# Side-chain substitutions in a minibinder against a Pseudomonas phage tail assembly chaperone

The binder covers a mixed surface of strands, loops and helices on its target, a phage tail assembly chaperone from Pseudomonas. The sequence shown may be one domain of that protein.

Target: MTVKYAVFGEDGVLKSRLVKGIHEIPEAAMEVSESLWLRMTQETDGVWRLLADGTVEKTPLPPVATEVVIEAERAWRDGQMHLTQWLVDRHRDEQESTAMTLTPSEFAELQAFRQALRSWPQMPGFPHAQTRPAPPPWLFQQVE

The minibinder has 66 residues and lays two helices across this surface.

Starting design: SRFDGMSFAEFVREELRLQFEYFRLLRQYEENKDEAIKQQLINLEAELAEARELYVRKYQEHYLNQ

Folding the sequences together gives this model.
């Protein structure tokens, strides 16, 4: 677990996400929880702001043209495929050894999720983010 | 910058691509503390910081042109 920080500008809008041991951490940086870090990374449907009372909030934006929503949902799907490819590769490589990291059930769940991602643009709920394929609960386990 | 001349849809797609690349590289760095990966993370966060500054302006331009 590495310590995560954020820098907010004068208007309160998120400027930088920083990780101890990677970035220089300025005095203005605010330590953020792992759960907040993950939300700021994964939830891109608004502007992250530091409020006067010291809380961090996502401010939604008004709806955009449908073509923008469609492009964002395709990019999200591609990103999820990219983020999960290493798990498939590791599982394949582990089949030549006796030490499997994912159980057969977990791997089946992973594969079902990835198949749902491939199909996402053709699903009846597309491009509404609320109807996205849900990842297995154990995926991205660093979320509280 | 890489965002010059992009439509808002193109900008959103590219910003998301960079966000997922950052997360992927961060995981790799946690497994293997490669200095080249560390430098890529520094560079990517700088580009993502630029995108965050531009987001509101790109959004407003798109909204006004619709």
């Amino acid at each position: 677990m590495t310590v995560k920080y954020a820098v907010f500008g004068e208007d309160g809008v998120l400027k930088s996400r920083l990780v101890k041991g990677i970035h220089e951490i300025p005095e203005a940086a605010m330590e953020v929880s792992e759960s907040l870090w993950l939300r700021m990374t994964q939830e891109t449907d608004g502007v992250w702001r530091l409020l006067a009372d010291g809380t961090v909030e996502k401010t939604p934006l008004p709806p955009v043209a449908t073509e923008v929503v469609i492009e964002a949902e395709r990019a999200w799907r591609d990103g999820q495929m990219h983020l999960t490819q290493w798990l498939v590769d590791r599982h394949r490589d582990e089949q030549e050894s006796t030490a499997m990291t994912l159980t057969p059930s977990e791997f089946a769940e992973l594969q079902a999720f990835r198949q749902a991602l491939r199909s996402w643009p053709q699903m009846p709920g597309f491009p509404h983010a609320q109807t996205r394929p849900a990842p297995p609960p154990w995926l991205f386990q660093q979320v509280e | 910058s890489r965002f010059d001349g992009m439509s808002f849809a193109e900008f959103v797609r590219e910003e998301l691509r960079l966000q997922f690349e950052y997360f992927r590289l961060l995981r790799q760095y946690e497994e293997n503390k490669d200095e080249a990966i560390k430098q890529q993370l520094i560079n990517l966060e700088a580009e993502l910081a630029e995108a965050r500054e531009l987001y509101v302006r790109k959004y407003q331009e798109h909204y006004l042109n619709q």

All structures and effects on binding come from computation, and none has been measured. Each round alters the baseline, the best design so far, and its substitutions are carried forward only where stated.

## The target R17 strand and the helical surface

Round 1. Editing the binder by E45->Y is predicted to make it bind far less strongly. In helix 2, binder E45 hydrogen-bonds to the backbone of target R17, forms a salt bridge with its side chain, and packs against target R17 and H23. The tyrosine variant cannot be placed reliably, suggesting that a bulky neutral ring is a poor substitute for the carboxylate.

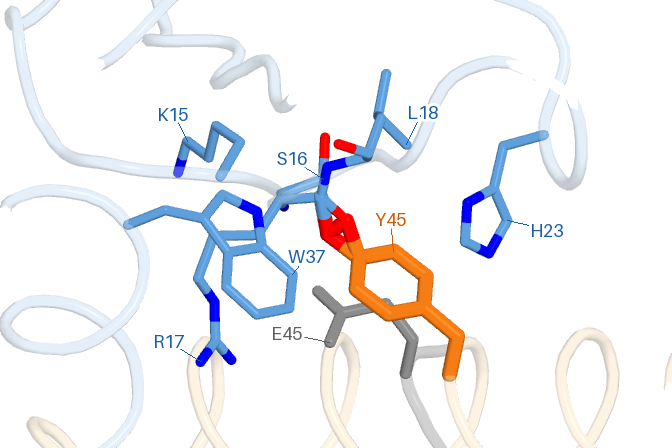
E45->Y beside target R17, L18 and H23, with the old side chain gray, the new one orange and target residues blue. These views use one predicted model apiece and draw its polar contacts as dashes; the text follows the consensus of the predictions, so the two can differ.

Round 2. With E45->R + Y55->H in place, predicted binding falls sharply. Arginine would bring a positive charge toward target R17, while histidine shrinks a helix 2 ring that rests on target L61. No dependable binding geometry emerges, and the two effects cannot be separated.

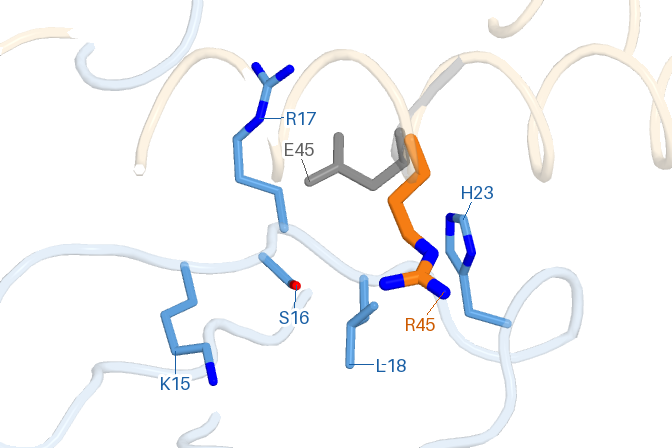
E45->R laid onto the earlier pose, near target S16, R17 and H23.

Round 3. In this model, R24->L appears to leave the binder about as good at binding as before. Binder R24, in helix 1, only grazes target L83, whereas leucine lies against target H82 and W86. Binder F23 and H62 lose their respective contacts with target F140 and V68, which may offset the new packing.

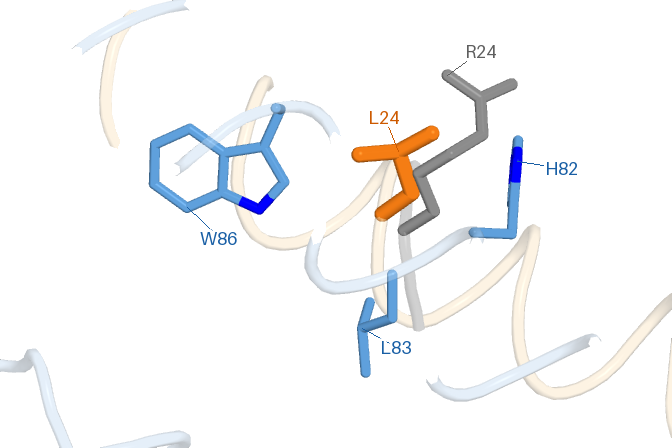
R24->L with target H82, L83 and W86.

Round 4. Relative to the baseline, V12->I + E45->Y greatly weakens the modelled association. Binder V12, in helix 1, sits against target A72, but the variant's contacts are uncertain. Tyrosine at position 45 causes a large predicted loss alone, so little can be concluded about the isoleucine.

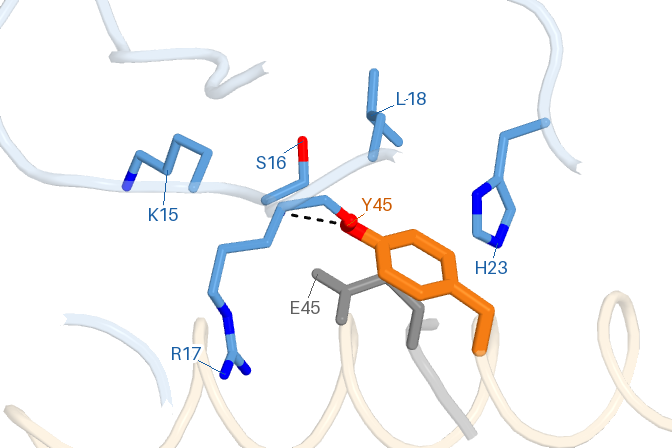
E45->Y with target K15, R17 and H23.

Round 5. Modelling E21->H + E45->R against the target places it below the baseline. Binder E21, in helix 1, has no lasting target contact to lose. Disruption around target R17 is therefore the likelier cause, although the variant's position is too uncertain to confirm this.

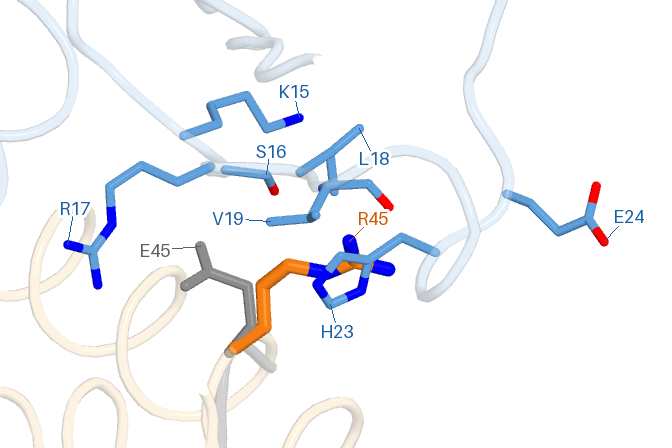
E45->R superimposed on the earlier pose, with target R17, H23 and E24.

Round 6. The R13->I + E45->R variant is expected to be less able to bind the target. Binder R13, in helix 1, leans on target A75, and neither replacement can be located with confidence. Arginine at position 45 again accompanies a loss, consistent with repulsion from target R17, though it is not tested alone.

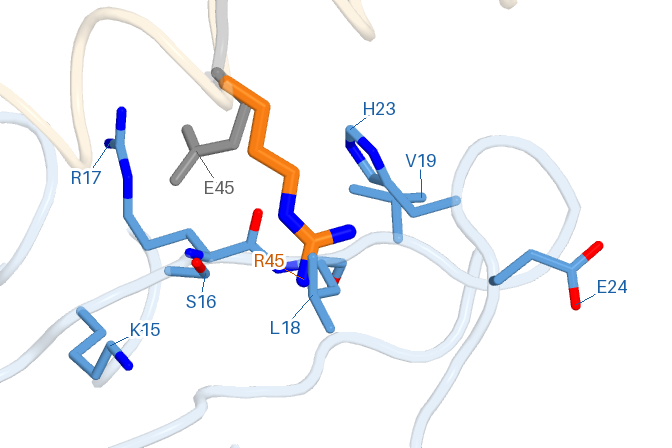
E45->R on the earlier pose, beside target R17, V19 and H23.

Round 7. If the binder is edited by L26->V + E45->I, it is predicted to bind less strongly. Binder L26, in helix 1, lightly brushes target I22 and W37. The variant has no trustworthy pose. Isoleucine cannot supply the glutamate's side-chain hydrogen bond, but the shorter valine may also contribute.

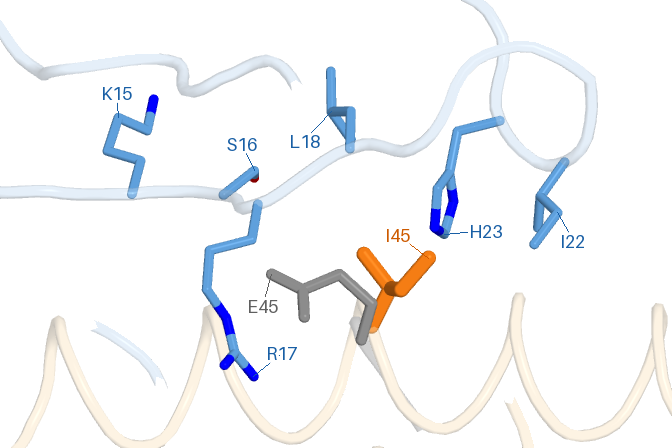
E45->I overlaid on the earlier pose, with target R17, I22 and H23.

Round 8. With F20->M + E31->Q in place, computed binding stays roughly level. In helix 1, binder F20 covers target G79, Q80 and L83, while methionine only skims L83. Neither residue at binder position 31 engages the target steadily. The aromatic packing seems dispensable in this pairing.

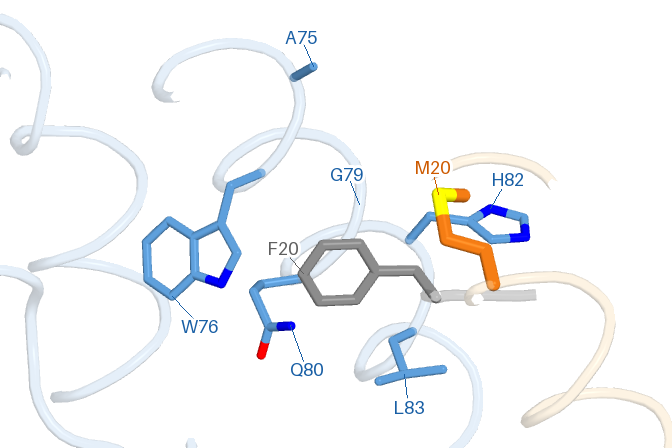
F20->M with target G79, Q80 and L83.

## The target L61–V64 loop, W37 helix and I22 loop

Round 9. In the model, Y55->Q + Y59->W appears to leave the binder better at binding, and the pair enters the baseline. Near the end of helix 2, binder Q55 retains packing on target L61 and adds a hydrogen bond to the target T44 backbone. Binder W59, like the tyrosine, lies against target L61, P62 and V64 and bonds to the P62 backbone. Binder A9 loses contact with target E71. The gain could reflect the new amide bond, a broader ring on a nonpolar loop, or both.

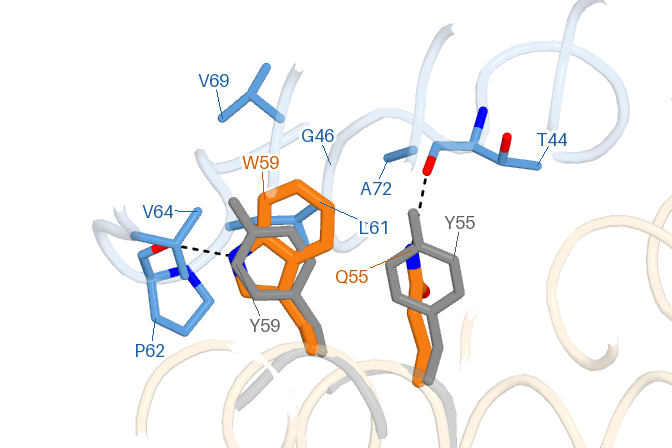
Y55->Q + Y59->W with target T44, L61, P62 and V64, the old binder laid onto the new pose.

Round 10. Compared with the baseline, F23->L + L26->R greatly weakens the predicted association. In the current baseline, binder F23 in helix 1 nestles against target W37, L38 and T41, and binder L26 also meets W37. The variant cannot be positioned reliably. Removing a ring and adding a charge probably suits this largely nonpolar patch poorly.

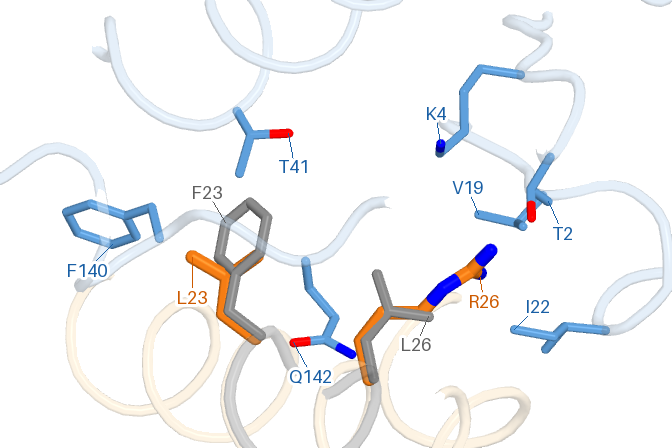
F23->L + L26->R on the earlier pose, with target V19, I22, T41 and F140.

Round 11. Computation places I42->F + E45->W far below the baseline. Binder I42, in helix 2, makes only glancing contact with target I22 and H23, next to the E45 site. The new contacts are unresolved, but two large rings may crowd this region while giving up the carboxylate's interactions.

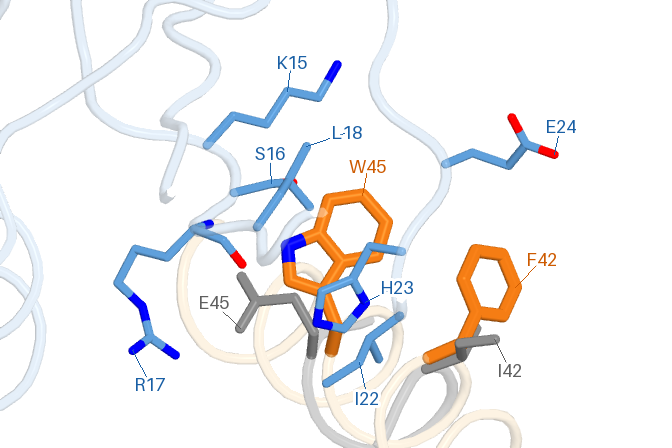
I42->F + E45->W on the earlier pose, near target R17, I22 and H23.

Round 12. The L26->N + Q66->H variant is predicted to be far less able to bind. Binder L26 rests on target W37, while the binder's terminal Q66 scarcely reaches target A65. No firm arrangement emerges. As in round 10, a polar replacement for the leucine is a plausible but unisolated cause.

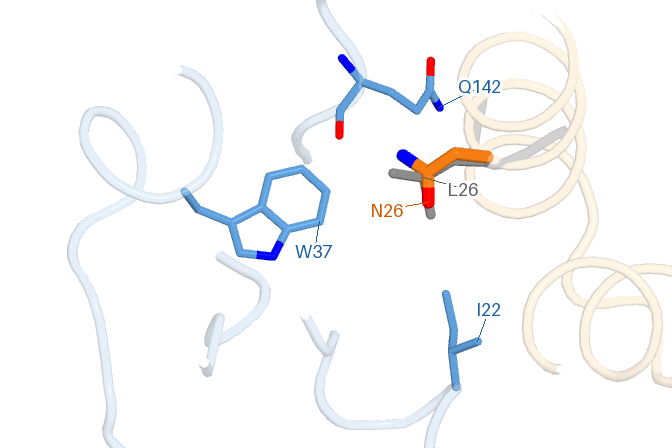
L26->N on the earlier pose, with target I22, W37 and Q142.

## Target T44 and the L14–H23 segment

Round 13. Edited by A9->P + V12->K, the binder is expected to bind more strongly, and both substitutions are kept. Binder V12 by now only grazes target A72, whereas the longer lysine hydrogen-bonds to the target T44 backbone. Binder Q55 loses its bond there, and binder K38 loses one to the target G21 backbone. Binder position 9 has no steady contact before or after, though proline could influence the start of helix 1.

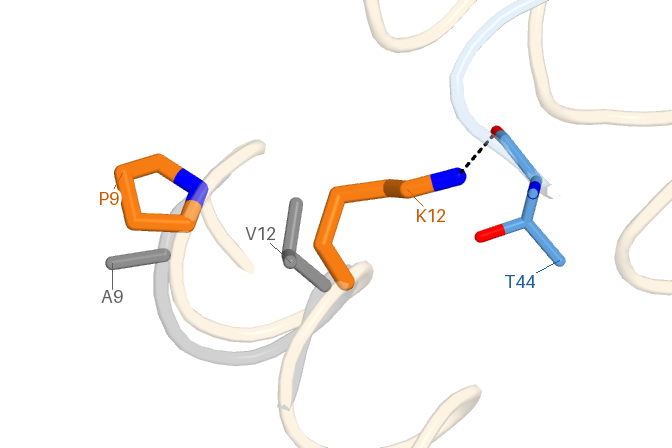
A9->P + V12->K with target T44, the old binder laid onto the new pose.

Round 14. With A49->L in place, modelled binding falls. Binder A49, in helix 2, just reaches target K15 and S16, and leucine packs against K15. The added contact does not explain the loss, although a small residue may let the helix sit better against the strand.

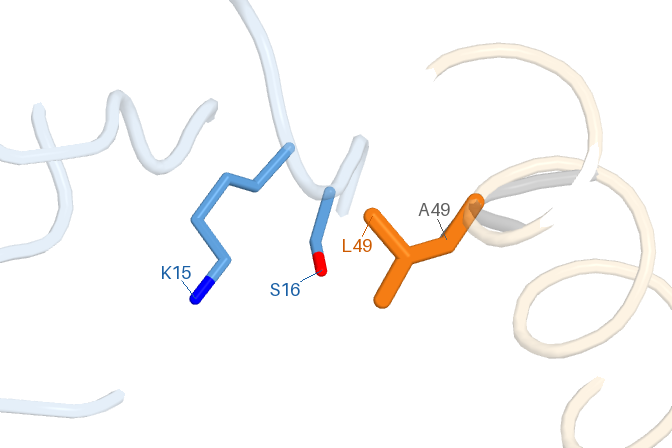
A49->L with target K15 and S16, the old binder overlaid on the new pose.

Round 15. In this model, K38->W appears to leave the binder much worse at binding. In helix 2, tryptophan preserves the lysine's packing on target I22 and adds a bond to its backbone. Binder K12 gains a hydrogen bond to target T44, and binder I42 and R52 gain packing on target I22 and R17, respectively. These contacts leave the large loss unexplained.

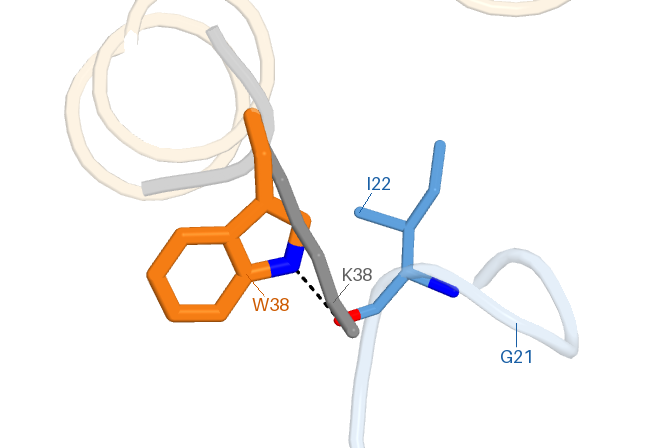
K38->W with target G21 and I22.

Round 16. Relative to the baseline, Q19->Y greatly weakens the computed association. Binder Q19, in helix 1, brushes target T41, Q42 and T44, while tyrosine presses against target R17, T41 and T44. Contacts also appear elsewhere, including binder L16 with target A75. The ring may be too bulky for this polar site, but the contacts themselves show no penalty.

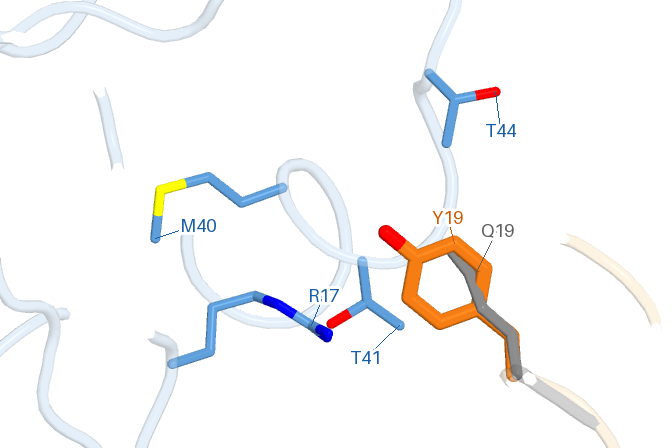
Q19->Y with target R17, T41 and T44, the old binder laid onto the new pose.

Round 17. Modelling places R52->N above the baseline, and it is retained. Binder R52, in helix 2, packs on target L14 and bonds to the target K15 backbone, but holds its positive charge near target R17. The neutral asparagine bonds to the L14 backbone and plausibly relieves that repulsion. Binder K12 and E15 gain hydrogen bonds to target T44, and binder Y22 gains packing on target T41, although binder E45 loses its salt bridge.

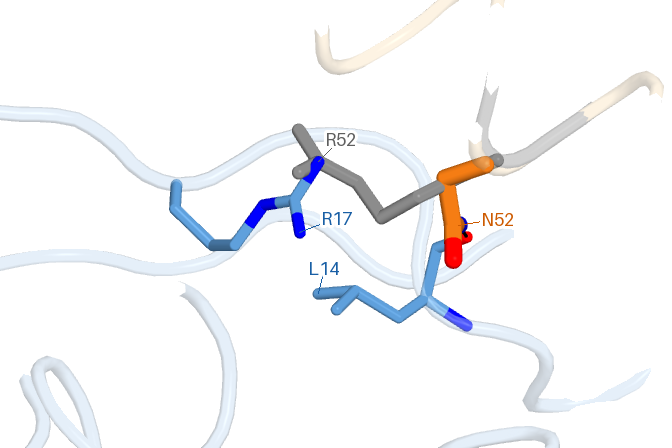
R52->N with target L14 and R17, the old binder superimposed on the new pose.

Round 18. The Q19->A + E53->A variant is expected to be less able to bind. Binder Q19 now hydrogen-bonds to the backbone of target T41, a residue that alanine hardly reaches. Binder position 53, in helix 2, has no steady contact either way. Binder K12 and E15 lose their recently gained bonds to target T44, though K12 adds packing there and binder Y22 bonds to the target R17 backbone. Loss of the glutamine is the likelier cause.

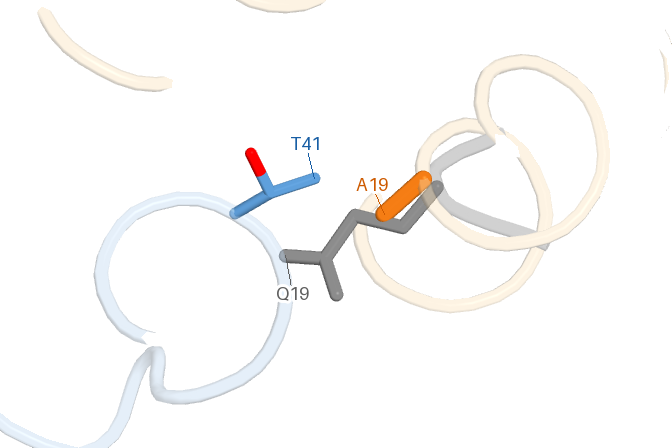
Q19->A with target T41, the old binder laid onto the new pose.

## The whole interface

The best design carries A9->P + V12->K + R52->N + Y55->Q + Y59->W and is predicted to bind far better than the start, with a confidently modelled interface.

Final design: SRFDGMSFPEFKREELRLQFEYFRLLRQYEENKDEAIKQQLINLEAELAEANELQVRKWQEHYLNQ

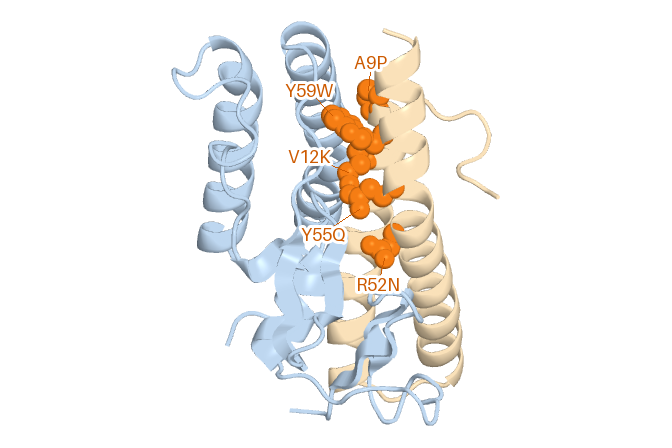
The final complex, with the target pale blue, the binder pale orange and side chains that differ from the start as orange spheres.

The predictions favor polar side chains that bond to the target's backbone: binder K12 to target T44, Q19 to target T41, E45 to target R17, N52 to target L14 and Q55 to target G46. Binder E15 also bonds to target T44. Every variant lacking E45 fares worse, yet the best design does without its salt bridge, suggesting that its backbone bond and fit matter.

Around these bonds, the predictions favor aromatic and aliphatic packing. Binder Y22 and F23 cover the target W37 helix, binder W59 lies on target L61, P62 and V64, and binder Y29, K38, L41 and I42 surround target I22.

They argue against positive charge near target R17 and against tyrosine at binder position 19, tryptophan at 38 or leucine at 49, even though each adds contacts. Less directly, they also disfavor a polar residue at binder position 26 and trimming position 19 to alanine.